Designing a minibinder against a thioesterase-like protein from Eubacteriales

Our target was a fluoroacetyl-CoA-specific thioesterase-like domain-containing protein from Eubacteriales, possibly just one domain of it. The site spanned several strands, a helix and adjoining loops, with hydrophobic side chains lying among lysines, arginines and a few acids.

The target sequence: MLETGIRGEAKEVVSESNSAQAMKSGELKVYATPSMIALMEQAAYKSVAAELEEGKGTVGTLMNVSHISATPLGMEVTAKSELVEIDRKRLVFKVEAFDERGRIGEGTHERFMIDNEKFQEKANNK

The starting binder, 66 residues long: GEPLSPEEEAELEAAKAELDALAEEVIAAGGDKKAKKELIDRMYEIMDKYGDDLYTVPLMNKVYHA

Here is the predicted structure of the unmutated complex.
């Protein structure tokens, strides 16, 4: 059942490929802010997927987060999400990210429920 | 998808215009949470009937953050 309190989690190891340098979001070989954001999205959208009707999914509409600590290559990062608000098609998540030393990011993420095939078709024909 | 008939196109455009007008009313309602809820409820009624999520998702995102 889709309900507030649903939690998600996603993990990855910082590597050259998800670094700021590789993502072109900075010059340094540290975990990229856009990579953290993507991992937070992964935690959130997957956490509710099984609770949606067949053919339904979500699209991200807001990511409002701070990336508050740098993480070097080789460390594991964990993103965590919690569904905290549901209003019809609108979903609001609290999101956090952690490395092996502590919290590295936090904030809110919003998604809207959509019909997967119809949304994809409309996007392709924009 | 099949081309829309002229009548179907007119209905879709009227629905989009009504949704745009309702979104402006939500923004104008300021801190009046009851009025905003009633307006958002009306928007969802129209969306259920004439849904085009590519159009309506960004519009609803705007009204929820107004």

Nobody measured binding here; every structure and outcome came from computational prediction.

In the starting model, the binder's second helix offered Asp41 as a salt bridge partner to target Arg88, while its Tyr44 rested against target Arg88 and Lys89. Binder Asp52, in a loop, paired with target Lys122. The third helix supplied the rest, from Asp53 and Leu54 beside target Phe119, through Val57 and Met60 against target Phe112, to Asn61, Tyr64 and His65 along the strands. A script chose the substitutions, building each mutant on the running best, which at first was this starting design.

When Y44F+D52S+D53G+Y64R was introduced, predicted binding weakened sharply. No reliable placement of the binder emerged, so we can reason only from the old contacts. The mutant removed the acids that paired with target Lys122 and Lys89, along with binder Tyr64, which had hydrogen bonded to target Asp87 and lain against Arg90 and Phe112. Any of these losses could have mattered.

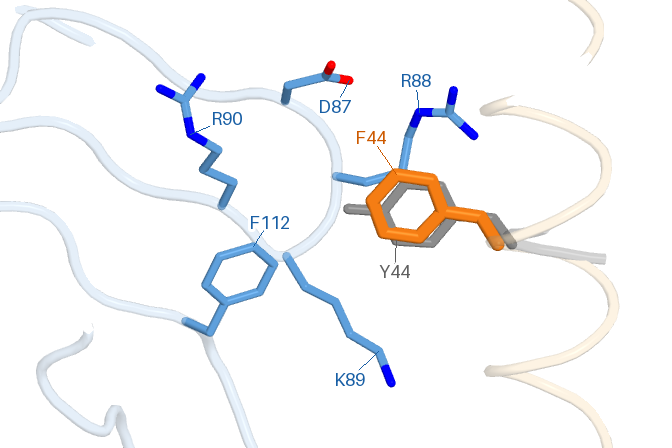
Y44F, laid onto the earlier design's pose near target Asp87, Arg88 and Lys89, with the old side chain gray, the new one orange and target residues blue. These views use one predicted model apiece and draw its polar contacts as dashes; the description keeps to bonds found in a majority of the models.

With the binder carrying I40V+Y44E+D53N, its computed affinity fell steeply, and its position on the target became uncertain. Binder Ile40 had only grazed target Arg88, so the likelier costs were the ring at position 44 and the charge at 53. Asparagine resembles aspartate in shape but cannot form its salt bridge with target Lys89.

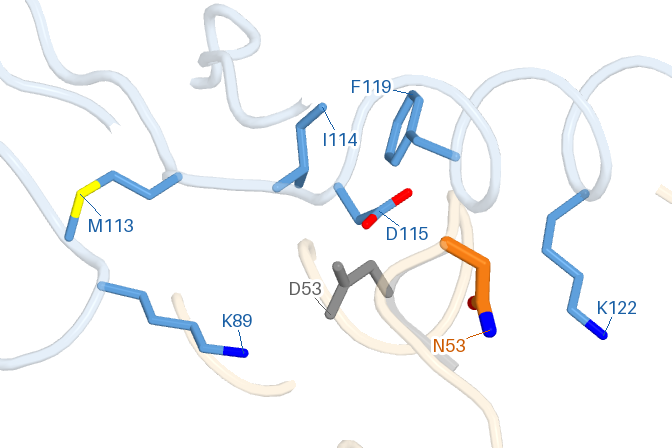
D53N, with target Lys89, Ile114, Asp115 and Phe119.

Once G1A+I40L+D41Q+D53N was in place, the binder was predicted to bind far more loosely, with no dependable bound structure. Binder Gly1 and Ile40 had been marginal to the interface. Turning Asp41 and Asp53 into amides, however, removed the negative partners of target Arg88 and Lys89, which plausibly loosened the grip on that basic loop.

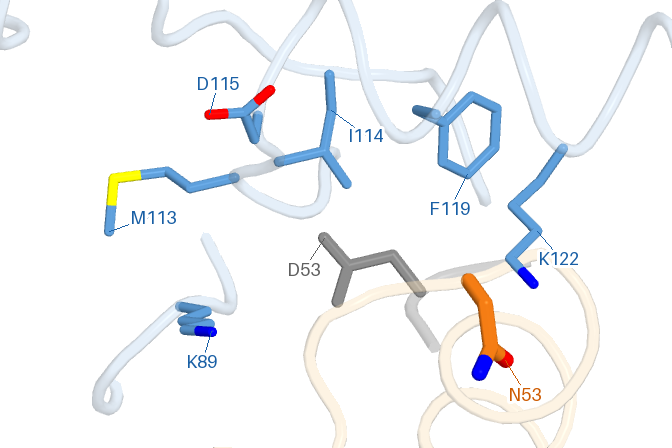
D53N among target Lys89, Ile114, Phe119 and Lys122.

The Y44K+L54Y+H65N mutant's modelled binding fell far short of the running best, and its new contacts could not be trusted. Lysine at binder position 44 would bring positive charge toward target Arg88 and Lys89, while tyrosine at 54 would carry a hydroxyl toward target Phe119 and Ala123. Either might have been unwelcome.

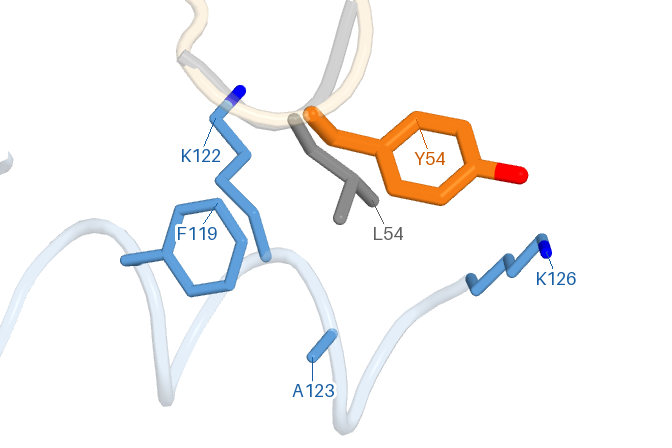
L54Y, laid onto the earlier design's pose beside target Phe119, Lys122, Ala123 and Lys126.

When D41E+Y44E+M60Y was introduced, predicted binding became much weaker, and no convincing complex formed. Acids might seem a natural match for target Arg88 and Lys89, but binder Tyr44 had offered their long side chains a flat surface that glutamate lacks. Replacing flexible Met60 with a rigid ring may also have crowded target Phe112.

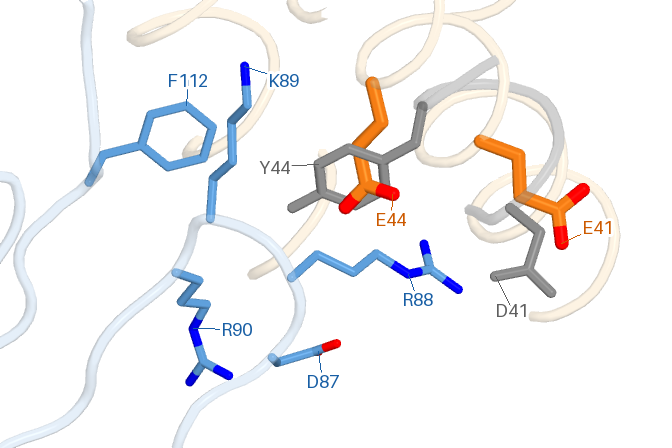
Y44E and D41E, with target Asp87, Arg88, Lys89 and Arg90.

With the binder carrying D52Y+L54F+V57M, its expected affinity fell. Binder Asp52 could no longer form a salt bridge with target Lys122, and larger side chains replaced those against target Phe119 and Phe112. The docking was too uncertain to separate these effects, and the starting design remained the running best.

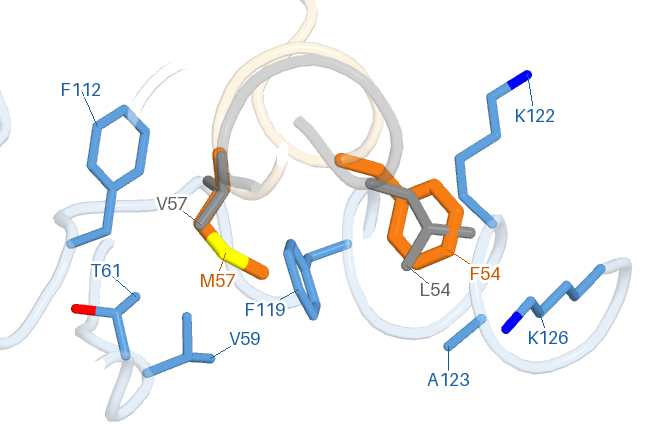
L54F and V57M, with target Val59, Phe112, Phe119 and Lys122.

Once L54F+N61S+H65N was in place, the binder was predicted to bind far more tightly, and this became the running best. Binder Phe54 kept the leucine's contacts with target Phe119, Lys122 and Ala123 and also reached Lys126. An aromatic ring can suit such a patch, lying against another ring and the greasy stems of lysines. Binder Ser61 traded a hydrogen bond to the backbone of target Thr61 for close contact with Thr61 and Phe112. Binder Asn65 preserved the hydrogen bond to target Glu110 but lost touch with Leu62, and binder Asp52 stopped nestling against target Lys122. The gain belonged to the three substitutions together.

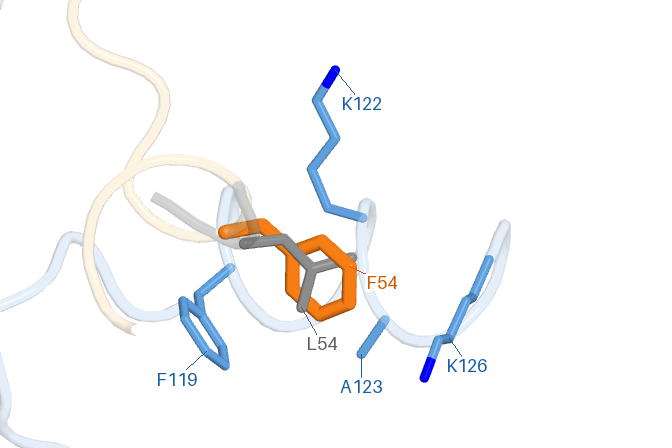
L54F, with target Phe119, Lys122, Ala123 and Lys126.

The E9Q+F54Q+S61N+N65H mutant's predicted binding greatly underperformed the running best, with no settled placement. It reversed the recent substitutions at binder positions 61 and 65 and put a polar amide where the ring had met target Phe119, probably sacrificing hydrophobic contact. Binder Glu9 had had no lasting partner on the target.

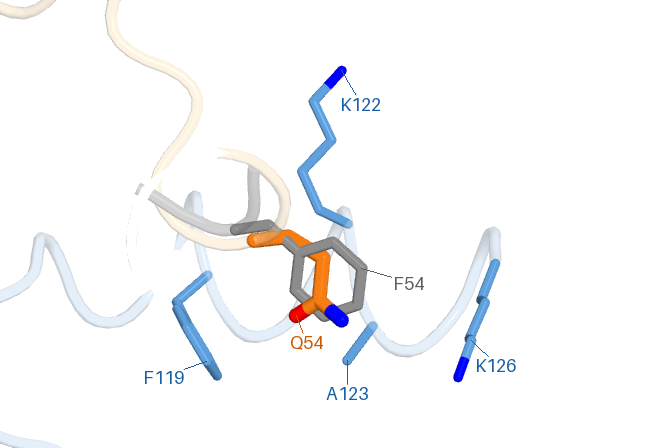
F54Q beside target Phe119, Lys122, Ala123 and Lys126.

When K33E+Y44V+E45A+F54E was introduced, modelled binding weakened severely, leaving the complex poorly defined. Binder Lys33 and Glu45 had not steadily engaged the target, so suspicion fell on the two lost rings. Valine has much less reach toward target Arg88, and glutamate is costly to bury against target Phe119, even with lysines nearby.

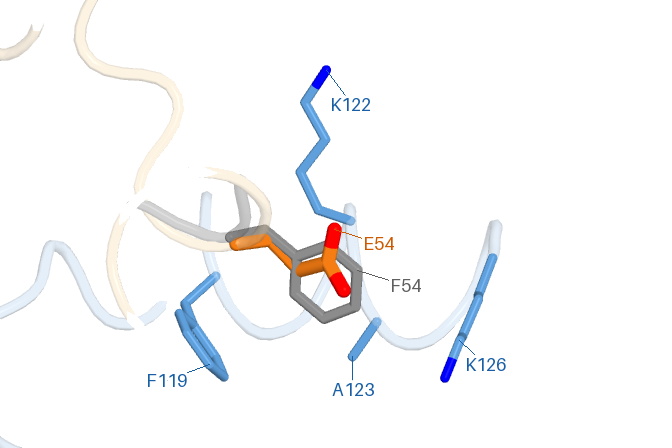
F54E, with target Phe119, Lys122, Ala123 and Lys126.

With the binder carrying D41Q+D53Y+Y64H, its computed affinity dropped a long way, and it could not be placed reliably. The acids serving target Arg88 and Lys89 were gone, and binder Asp53 had also hydrogen bonded to the backbone of target Asp115. Histidine at binder position 64 may have been too short to reach target Asp87 as tyrosine had.

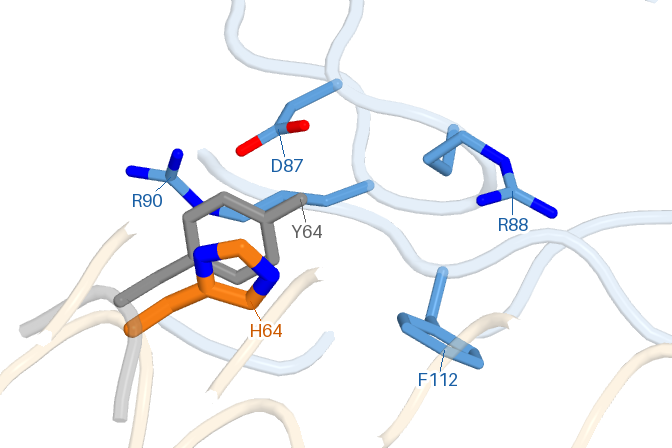
Y64H among target Asp87, Arg88, Arg90 and Phe112.

Once E2P+E9Q+G51D+V63A was in place, the binder was predicted to bind more tightly, and all four substitutions were carried forward. In the binder's loop, Gly51 had made no steady contact, whereas Asp51 formed a salt bridge with target Lys118. That was the most visible explanation, although the other three positions, off the interface before and after, could have acted through the fold.

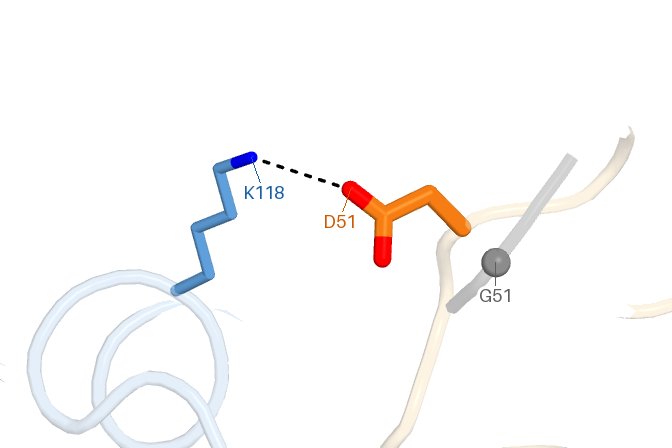
G51D, with target Lys118.

The Q9E+Y44L+F54Y mutant's computed binding lagged far behind the running best. Binder Leu44 still touched target Arg88 but lost the tyrosine's contact with Lys89 and its hydrogen bond to the Asp87 backbone. Binder Tyr64 lost its own bond to that backbone, and Tyr54 no longer reached target Lys126. Position 9 stayed clear of the target, so the damage seemed to come from fraying at both the target's basic loop and its helix.

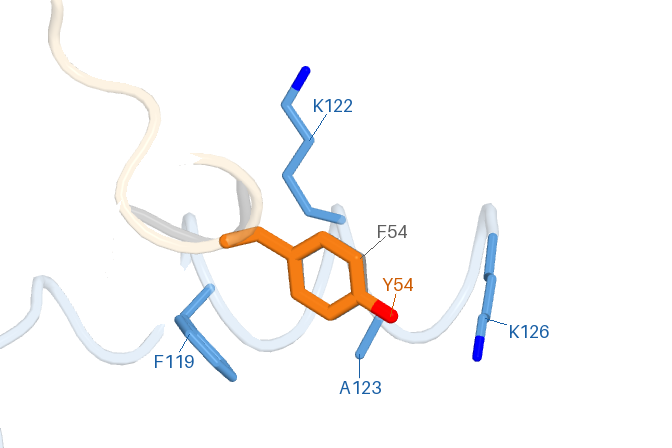
F54Y beside target Phe119, Lys122, Ala123 and Lys126.

When P2E+F54E+S61R+A63L was introduced, predicted binding weakened drastically, without a trustworthy bound arrangement. Binder positions 2 and 63 had been outside the interface. More probably, the trouble lay in losing the ring at 54, or in forcing a long arginine into the place where a small serine had met target Thr61 and Phe112.

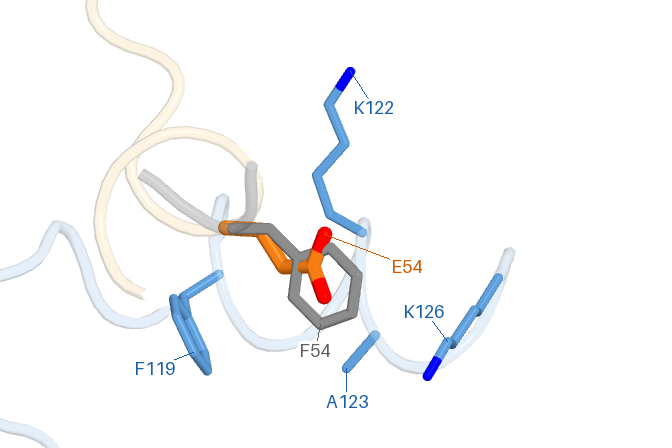
F54E, shown with target Phe119, Lys122, Ala123 and Lys126.

With the binder carrying D51G+F54E+S61N, its expected affinity fell heavily, and its docking was unresolved. This mutant gave up the acid facing target Lys118, the ring against target Phe119 and the serine beside target Thr61, so the blame could not be apportioned.

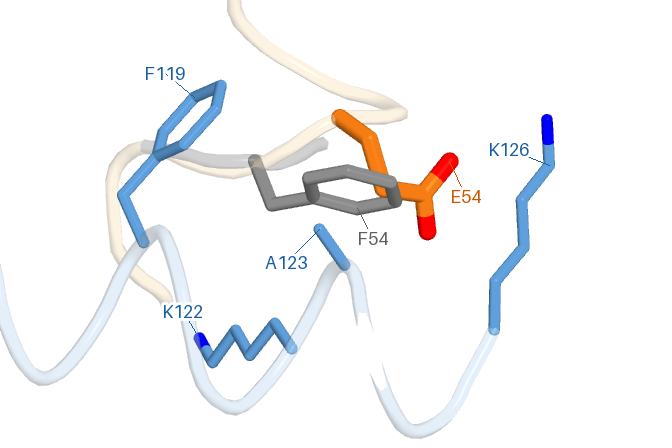
F54E near target Phe119, Lys122, Ala123 and Lys126.

Once K37S+D53E+S61R was in place, the binder was predicted to bind much more loosely. Binder Glu53 reproduced the aspartate's contacts with target Lys89, Ile114 and the Asp115 backbone, and position 37 had no steady partner either way. Binder Arg61 still met target Thr61 but lost Phe112. Its bulk and charge may have suited this largely basic site poorly, but such modest contact changes did not fully explain the drop.

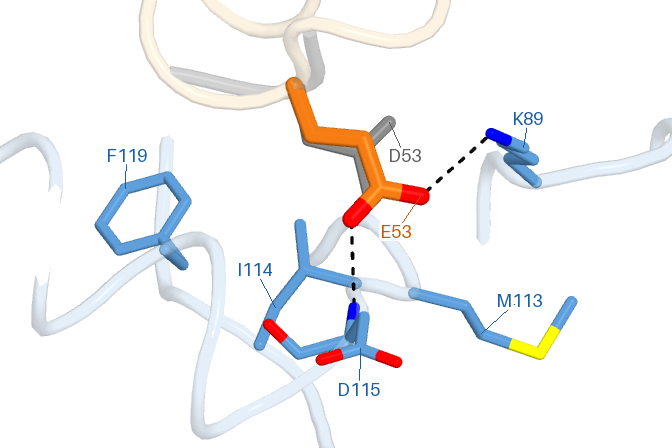
D53E, with target Lys89, Ile114, Asp115 and Phe119.

The M47S+Y50L+T56S mutant's predicted binding outperformed the running best, and the substitutions were kept. Binder Met47 had merely brushed target Lys89, and none of the new side chains held a steady contact with the target. The contacts did not explain this gain; an adjustment in how the binder's helices sat together was one possibility.

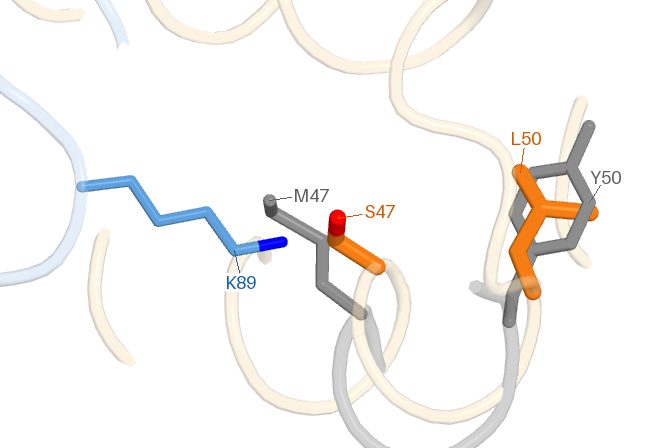
M47S and Y50L, with target Lys89.

When Y44K+F54L+Y64L was introduced, modelled binding weakened greatly, and no credible complex remained. Three interface rings disappeared together, including both binder tyrosines that had hydrogen bonded to target Asp87. Leucine at 54 had been workable in the starting design, though it had not reached target Lys126, and lysine at 44 risked repulsion from target Arg88 and Lys89.

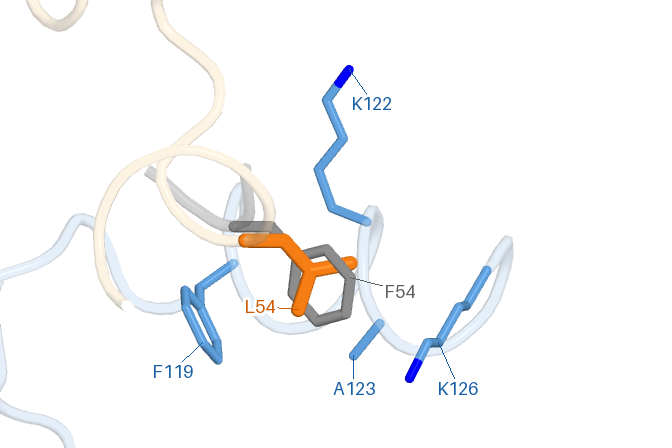
F54L beside target Phe119, Lys122, Ala123 and Lys126.

The best design overall therefore carried E2P+E9Q+M47S+Y50L+G51D+L54F+T56S+N61S+V63A+H65N. It was predicted to bind far better than the start, and its interface was modelled with confidence.

Its sequence: GPPLSPEEQAELEAAKAELDALAEEVIAAGGDKKAKKELIDRMYEISDKLDDDFYSVPLMSKAYNA

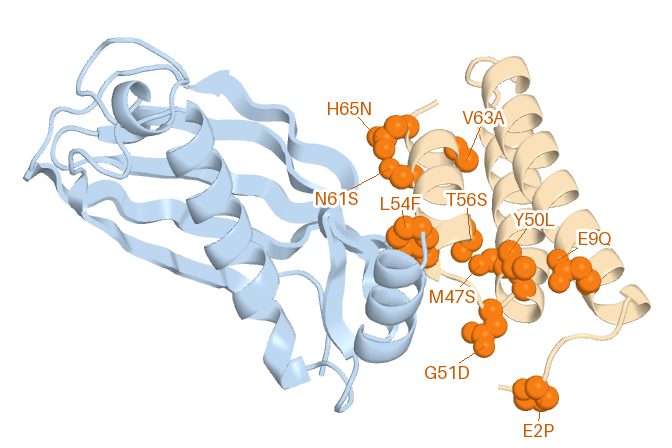
The whole final complex, with the target pale blue, the binder pale orange and side chains that differ from the start as orange spheres.

So what did this target want? Every mutant combined substitutions, so the preferences at single positions are inferences. The predictions favored a hydrophobic stripe along the binder's third helix: phenylalanine at 54 against target Phe119, Lys122, Ala123 and Lys126, with binder Val57 and Met60 over target Phe112. They favored tyrosines at binder positions 44 and 64, each hydrogen bonding to target Asp87 while resting against neighbouring basic side chains. A small serine at 61 fitted beside target Thr61 and Phe112, and asparagine at 65 supplied a hydrogen bond to target Glu110.

Around that core, the predictions favored aspartates at binder positions 41, 51, 52 and 53, paired respectively with target Arg88, Lys118, Lys122 and Lys89. They disfavored mutants that neutralized those acids, replaced either tyrosine, put arginine at 61, or placed glutamate, glutamine or tyrosine at 54. For all the positive charge at this site, the favored binder used its acids alongside its aromatic rings, and mutants that swapped a ring for an acid were consistently predicted to bind far worse.